The binding site on bacterial redox-active disulfide protein 2 poses a mixed chemical problem: exposed aromatic and aliphatic side chains lie beside loops rich in glycine, serine and threonine. A binder has to cover the nonpolar surface while accommodating the backbone and hydroxyl groups next to it. All structures and binding outcomes described here are computed by a model, and none has been measured experimentally.

Target sequence: MVIQVMGGGCSKCETLLENVKEAVAHTGKTAEIQYVTDFAIIAGKGIMSTPALVIDGKVVSSGRVLKTKEIESLLG

Starting design, a 73-residue minibinder: SDEDEDPAEKRQRLFNRLLAKYNLVKRAKRRGASPERLRELERELEEALDRFAEVNPRKARAARRVVEALLRN

Predicted complex (target, then binder):
């Protein structure tokens, strides 16, 4: 499972990244976590606001800092 | 004033504005918006790119190539 945090390099994006790390640890899932800041990649996914969360290529959230429990639910 | 806003937060705000304007132009072209509406959105996109370039010139140069491709169709 590949989890990508899409961001412009801000505190909200870092908070989302930390919440993702906590959710992965809590669920015990095996996941690669990436932090993506490239405009072309982010825009190419149709994302209009960062931070955004992408799981296995699918945009699951944008413009929000998801809480750890919300992310755990997305991980299954 | 600008000195009250954290520089990193300003860079993110302008980055998000650029993303939003880019995708609004892309959507407007796909949906066949009026020429007047499209010119307005394209002007706003170019302005958003200029404002982002003031705070992050390196990333703005990379983004400009993508924006220019969109504006040319």
């Amino acid at each position: 499972m590949v989890i990508q945090v899409m961001g412009g390099g801000c505190s909200k994006c870092e908070t989302l990244l930390e919440n993702v790390k906590e959710a992965v640890a809590h669920t015990g899932k095996t996941a690669e976590i990436q932090y993506v800041t490239d405009f072309a990649i982010i825009a190419g996914k149709g994302i209009m606001s960062t931070p955004a969360l992408v799981i296995d290529g699918k945009v699951v959230s944008s413009g929000r800092v998801l809480k750890t429990k919300e992310i755990e639910s997305l991980l299954g | 004033s600008d000195e009250d806003e954290d520089p990193a937060e300003k860079r993110q705000r302008l980055f998000n504005r650029l993303l939003a304007k880019y995708n609004l132009v892309k959507r407007a072209k796909r949906r066949g918006a009026s020429p007047e509406r499209l010119r307005e959105l394209e002007r706003e996109l170019e302005e958003a790119l200029d404002r982002f370039a003031e705070v992050n010139p390196r990333k703005a140069r990379a983004a400009r190539r993508v924006v220019e491709a969109l504006l040319r169709n």

In the starting model, binder helix 1 lays F15, L18, L19 and Y22 against target F39, which A63 and V66 also reach from helix 3. Binder Q12 and N16 hydrogen-bond to target T50, and binder K59 to target T37. Each design is made from, and compared with, the best one so far, called the working design.

The mutation A63L, in helix 3, ranks worse than the starting design. Leucine touches target F39 as alanine does, but binder K59 loses its hydrogen bond to the target T37 side chain, Q12 loses its bond to the T50 backbone, and V66 leaves A40. The extra bulk reaches no new partner of its own.

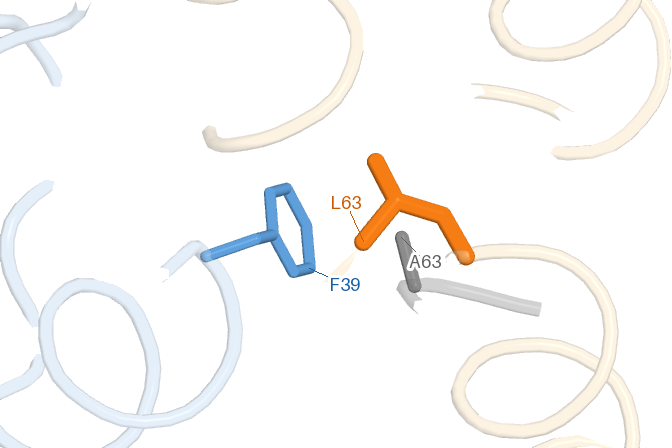
A63L beside target F39, with the old side chain in gray, the new one in orange and target residues in blue. Throughout, dashed lines are the polar contacts of just the one model drawn; some don't hold up in repeat predictions, and the text doesn't count them.

With L19N, in helix 1, predicted binding is greatly reduced. The original leucine lies among target F39, I42, A43 and M48, and with asparagine the model cannot place the binder reliably. An amide probably suits this patch poorly because it must shed water among side chains that offer little hydrogen bonding in return.

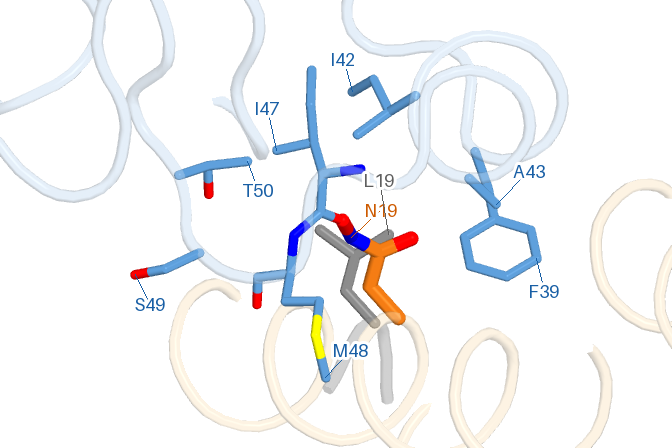
L19N with target F39, I42, A43, M48 and nearby loop residues.

Combining L18G, L19K and A63E gives a design that ranks far worse. All three original residues touch target F39, and no dependable complex emerges without them. Removing a side chain and bringing charges to a nonpolar patch could each do harm, but their effects cannot be separated.

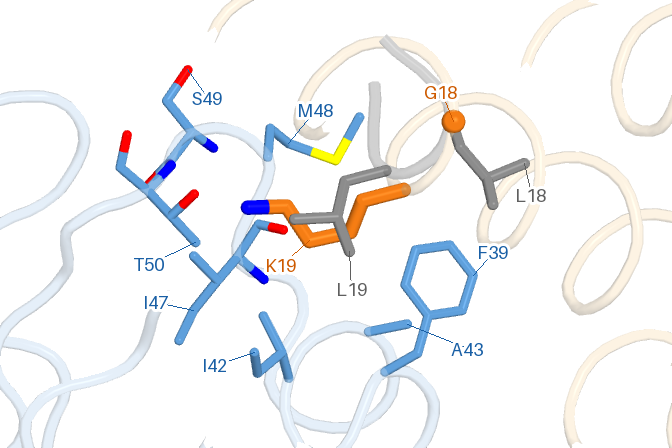
L19K and L18G with target residues including F39, I42, A43 and M48.

N23L, further along helix 1, improves predicted binding. Asparagine touches target G46 and M48 and hydrogen-bonds to the I47 backbone, whereas leucine rests against all three without that bond. Nonpolar coverage appears to be worth more here, even though binder E9 also loses its bond to target S11. L23 enters the working design.

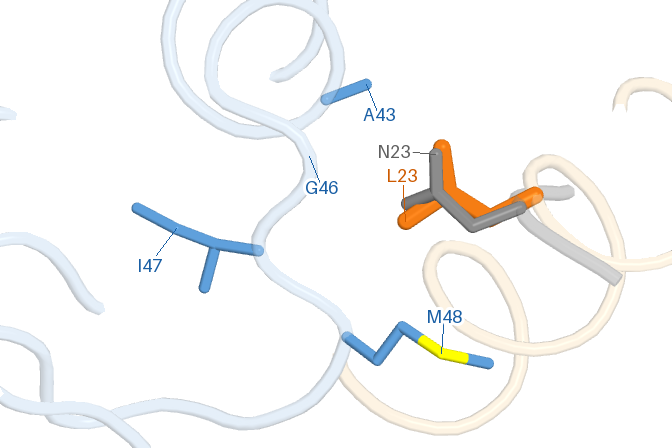
N23L with target A43, G46, I47 and M48.

The helix 3 pair A63M and V66I is less likely to bind, by the model. Both new side chains meet target F39, but position 66 no longer reaches A40. Although binder L23 gains contact with target A43, hydrogen bonds from Q12 to the target G8 backbone and from K59 to the T37 side chain disappear. The larger residues may shift how the binder sits.

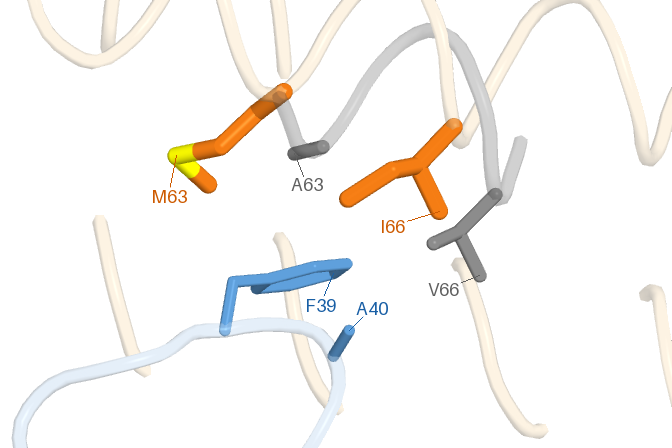
V66I and A63M with target F39 and A40.

A63L alone, now in the presence of L23, ranks worse. Position 63 still touches only target F39, and the bond from binder K59 to the target T37 side chain is again lost. Leucine is thus disfavored here in both backgrounds.

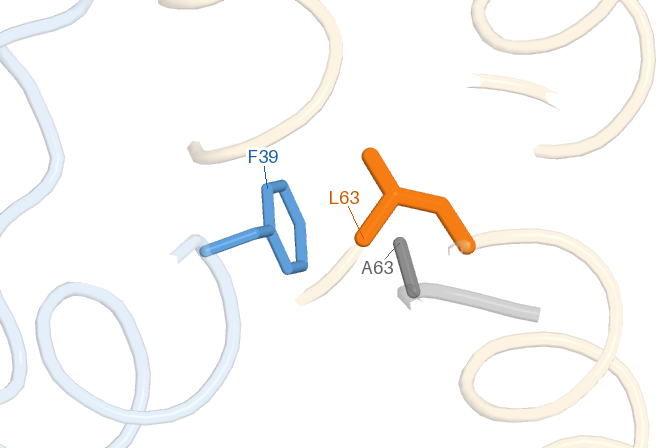
A63L next to target F39.

Together, N16D and A63I rank better, and both are carried forward. In helix 1, aspartate keeps the hydrogen bonds to the backbone and side chain of target T50 and adds contact with M48; a carboxylate may be the better acceptor for this loop. Isoleucine meets target F39, and neither mutation can be credited alone. The bond from binder K59 to the T37 side chain is lost here too, so its loss cannot by itself explain the earlier results at position 63.

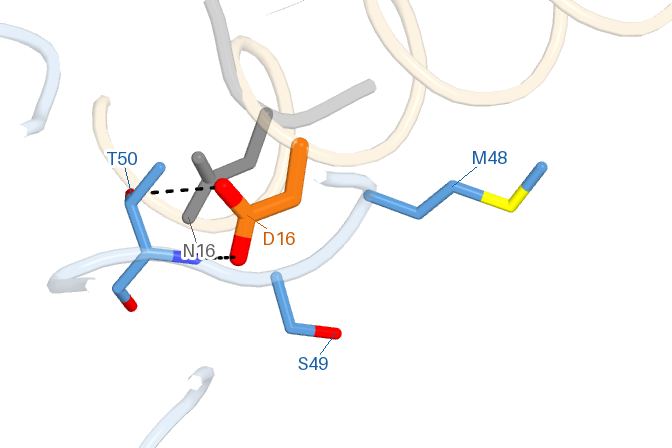
N16D with target M48, S49 and T50.

Predicted binding is reduced by Q12H, in helix 1. Histidine preserves the contact with target C10 and the hydrogen bond to the T50 backbone, while leaning on T50 in place of K12. On helix 3, binder V67 replaces V66 against target F39. These exchanges offer no clear explanation for the decline.

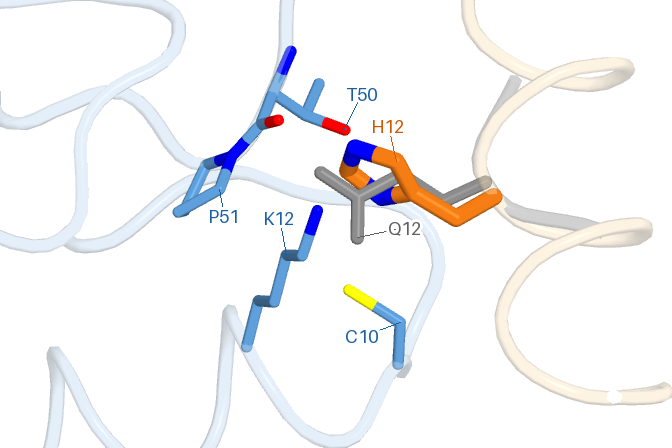
Q12H with target C10, K12, T50 and P51.

I63V leaves predicted binding essentially unchanged. Valine is branched at the beta carbon like isoleucine and still touches target F39, suggesting that the extra carbon of isoleucine adds little. The working design keeps I63.

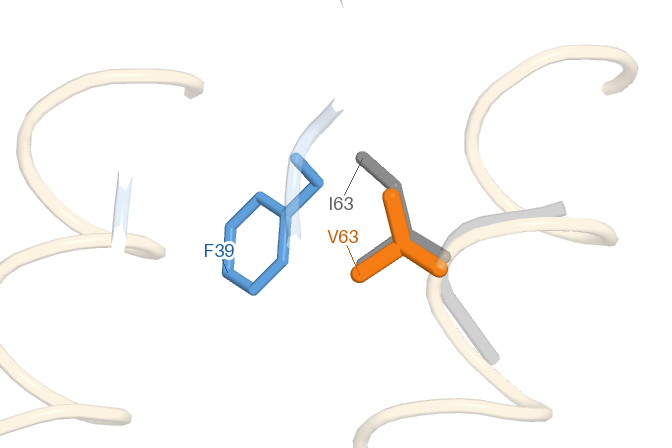
I63V beside target F39.

The design carrying L19F and L23F ranks far worse. The two leucines span the target from F39 to M48, and with phenylalanines the model settles on no trustworthy arrangement. Since the replacements are also hydrophobic, the likely difficulty is fitting a large, rigid ring at one or both positions.

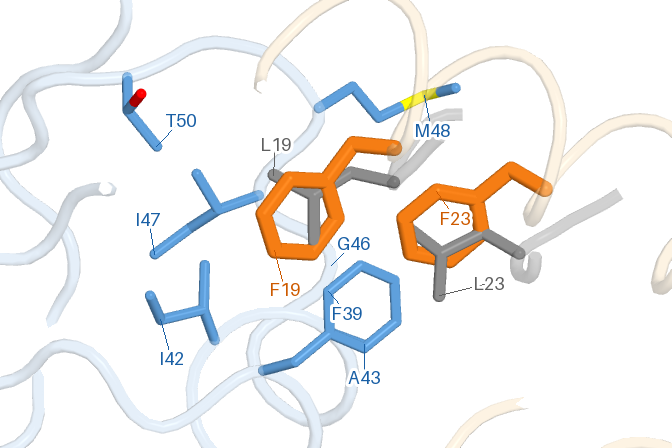
L19F and L23F with target residues including F39, I42, A43, G46 and M48.

Q12H with R31A and N56D is more likely to bind, by the model, and becomes the working design. Histidine makes the same contacts with target C10 and T50 as it does alone, and binder R11 gains a hydrogen bond to the target G8 backbone. Neither position 31, in helix 1, nor position 56, in a loop, touches the target consistently before or after. Because Q12H alone ranks worse, the gain seems to require one or both of these mutations, perhaps through reduced positive charge or an effect on the binder's fold.

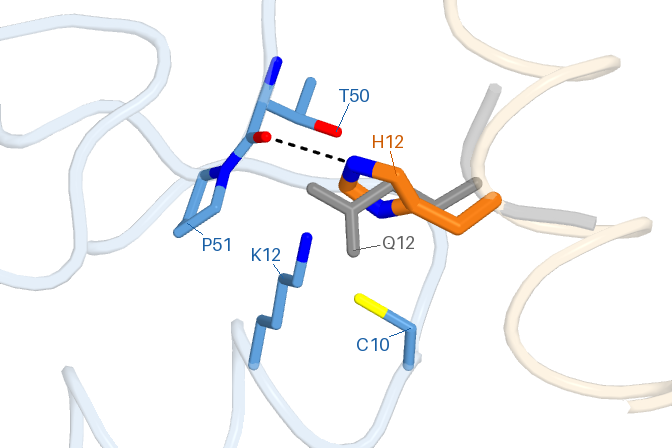
Q12H among target C10, K12, T50 and P51.

D16G with L18F sharply reduces predicted binding. No reliable bound structure is obtained. Glycine removes the carboxylate that engages target T50 and tends to destabilize helices, while phenylalanine adds bulk where leucine meets target F39, so either could contribute.

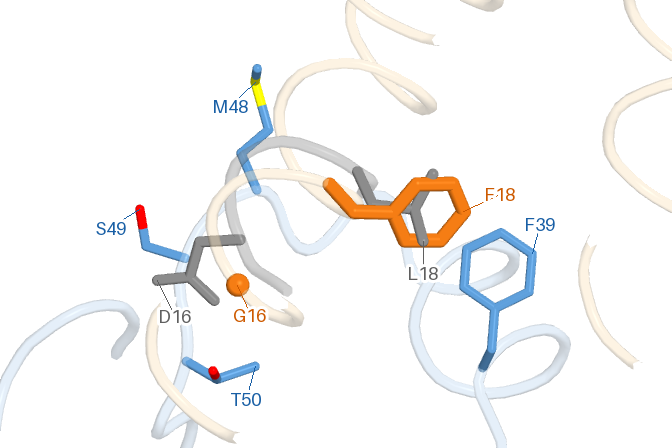
D16G and L18F with target F39, M48, S49 and T50.

R27Q, in helix 1, ranks worse. Arginine only grazes target G46 and M48, and glutamine makes no lasting contact. Binder L23 loses target A43, while V67 and L70 gain target F39 and A40, respectively. A small shift of the binder is possible, but the contacts leave the cause uncertain.

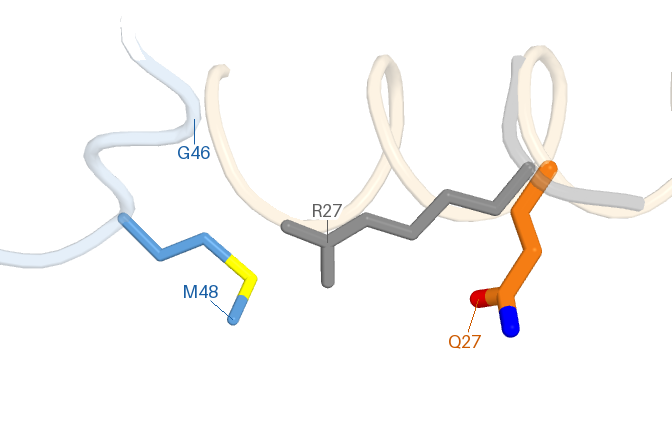
R27Q with target G46 and M48.

With L18F and L23I, the model finds binding less likely. Each new side chain keeps its predecessor's partners: target F39 for position 18, and A43, G46 and M48 for position 23. However, binder L19 trades target F39 for I47 and M48, while F15 loses target G7 and V66 loses A40. Altered shape at either site may unsettle the neighboring packing. A complex is still modelled with F18 here, which hints that D16G accounts for much of the larger drop in the earlier pair.

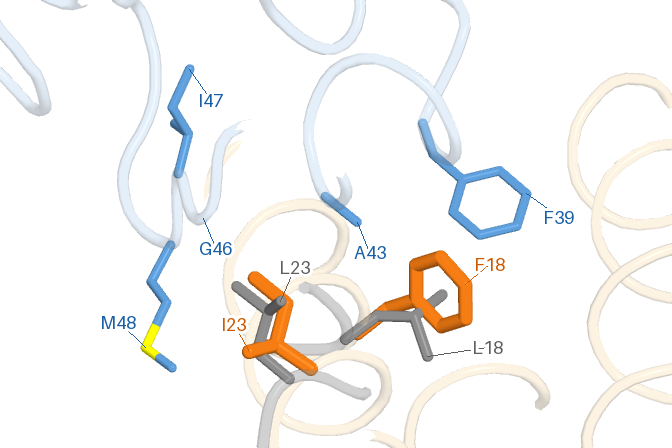
L23I and L18F with target F39, A43, G46, I47 and M48.

D4N ranks about level with the working design and is not retained. This loop position near the binder's N terminus has no persistent target contact as either residue, and its charge appears to matter little.

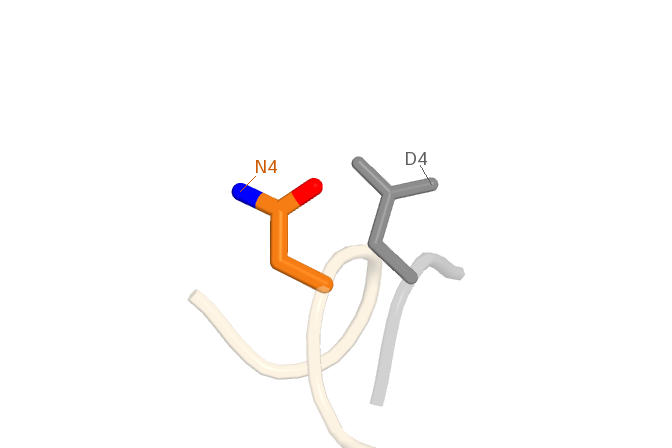
D4N, with no target residue near enough to be drawn.

Introducing L19Y and L23F makes binding far less likely, by the model. The leucines they replace cover target F39, I42, A43, G46 and M48, and the aromatic version cannot be placed with confidence. As with the phenylalanine pair, crowding is a plausible cause, though neither design isolates the position responsible.

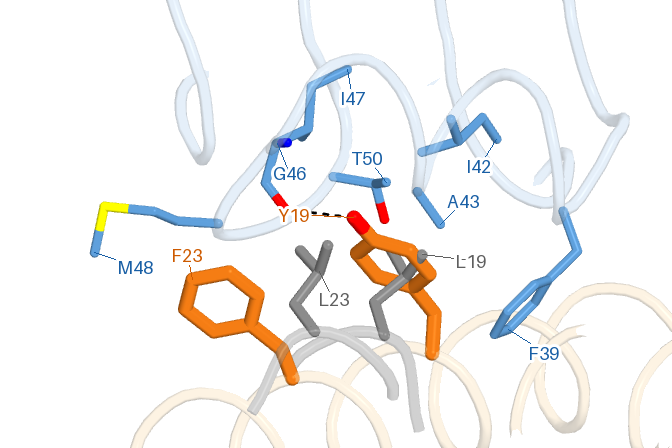
L19Y and L23F with target residues including F39, I42, A43, G46 and M48.

H12E paired with Y22F, both in helix 1, ranks worse. Glutamate stays against target C10 and forms a salt bridge with K12, but gives up histidine's packing and backbone hydrogen bond at T50. Phenylalanine keeps tyrosine's contacts with target F39 and A43, while binder L23 loses A43 and V67 gains F39. The salt bridge may not repay the loss at T50, although removal of the tyrosine hydroxyl could also matter.

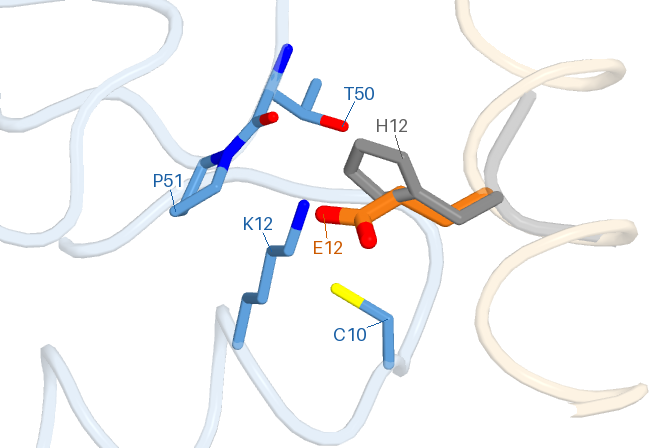
H12E with target C10, K12, T50 and P51.

The best design overall carries Q12H, N16D, N23L, R31A, N56D and A63I. It ranks far better than the starting design, and its interface is predicted with confidence.

Final sequence: SDEDEDPAEKRHRLFDRLLAKYLLVKRAKRAGASPERLRELERELEEALDRFAEVDPRKARAIRRVVEALLRN

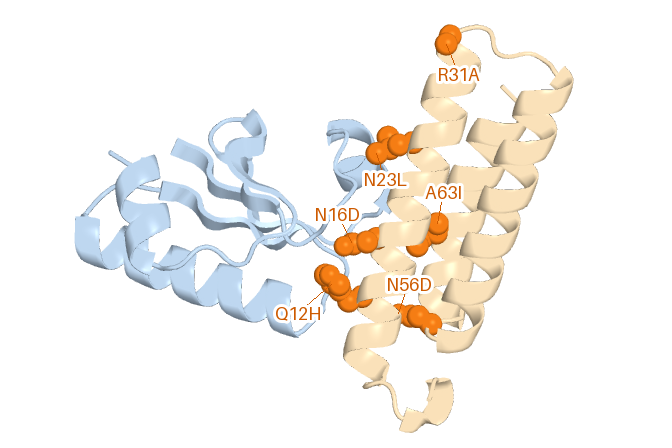
The final complex, with the target in pale blue, the binder in pale orange and side chains that differ from the start as orange spheres.

For this target, the predictions favor a closely fitted nonpolar face around F39, formed by binder F15, L18, L19, Y22, I63 and V66 and extended toward target G46 and M48 by L23. Leucine is the best residue examined at positions 18, 19 and 23. At position 63, isoleucine and valine serve about equally alongside D16, whereas leucine ranks below alanine in the backgrounds tried.

Along the polar loops, the favored design hydrogen-bonds to target T50 through D16 and H12, and to the backbones of target G8 and T37 through R11 and K59. Histidine at position 12 is preferred over glutamine only in the company of A31 and D56, so residues outside the interface also count. The predictions argue most strongly against a polar residue at 19, paired aromatic rings at 19 and 23, and combinations that put glycine in the binding helix or charges against target F39. They also favor keeping R27 at the rim, however light its contact looks.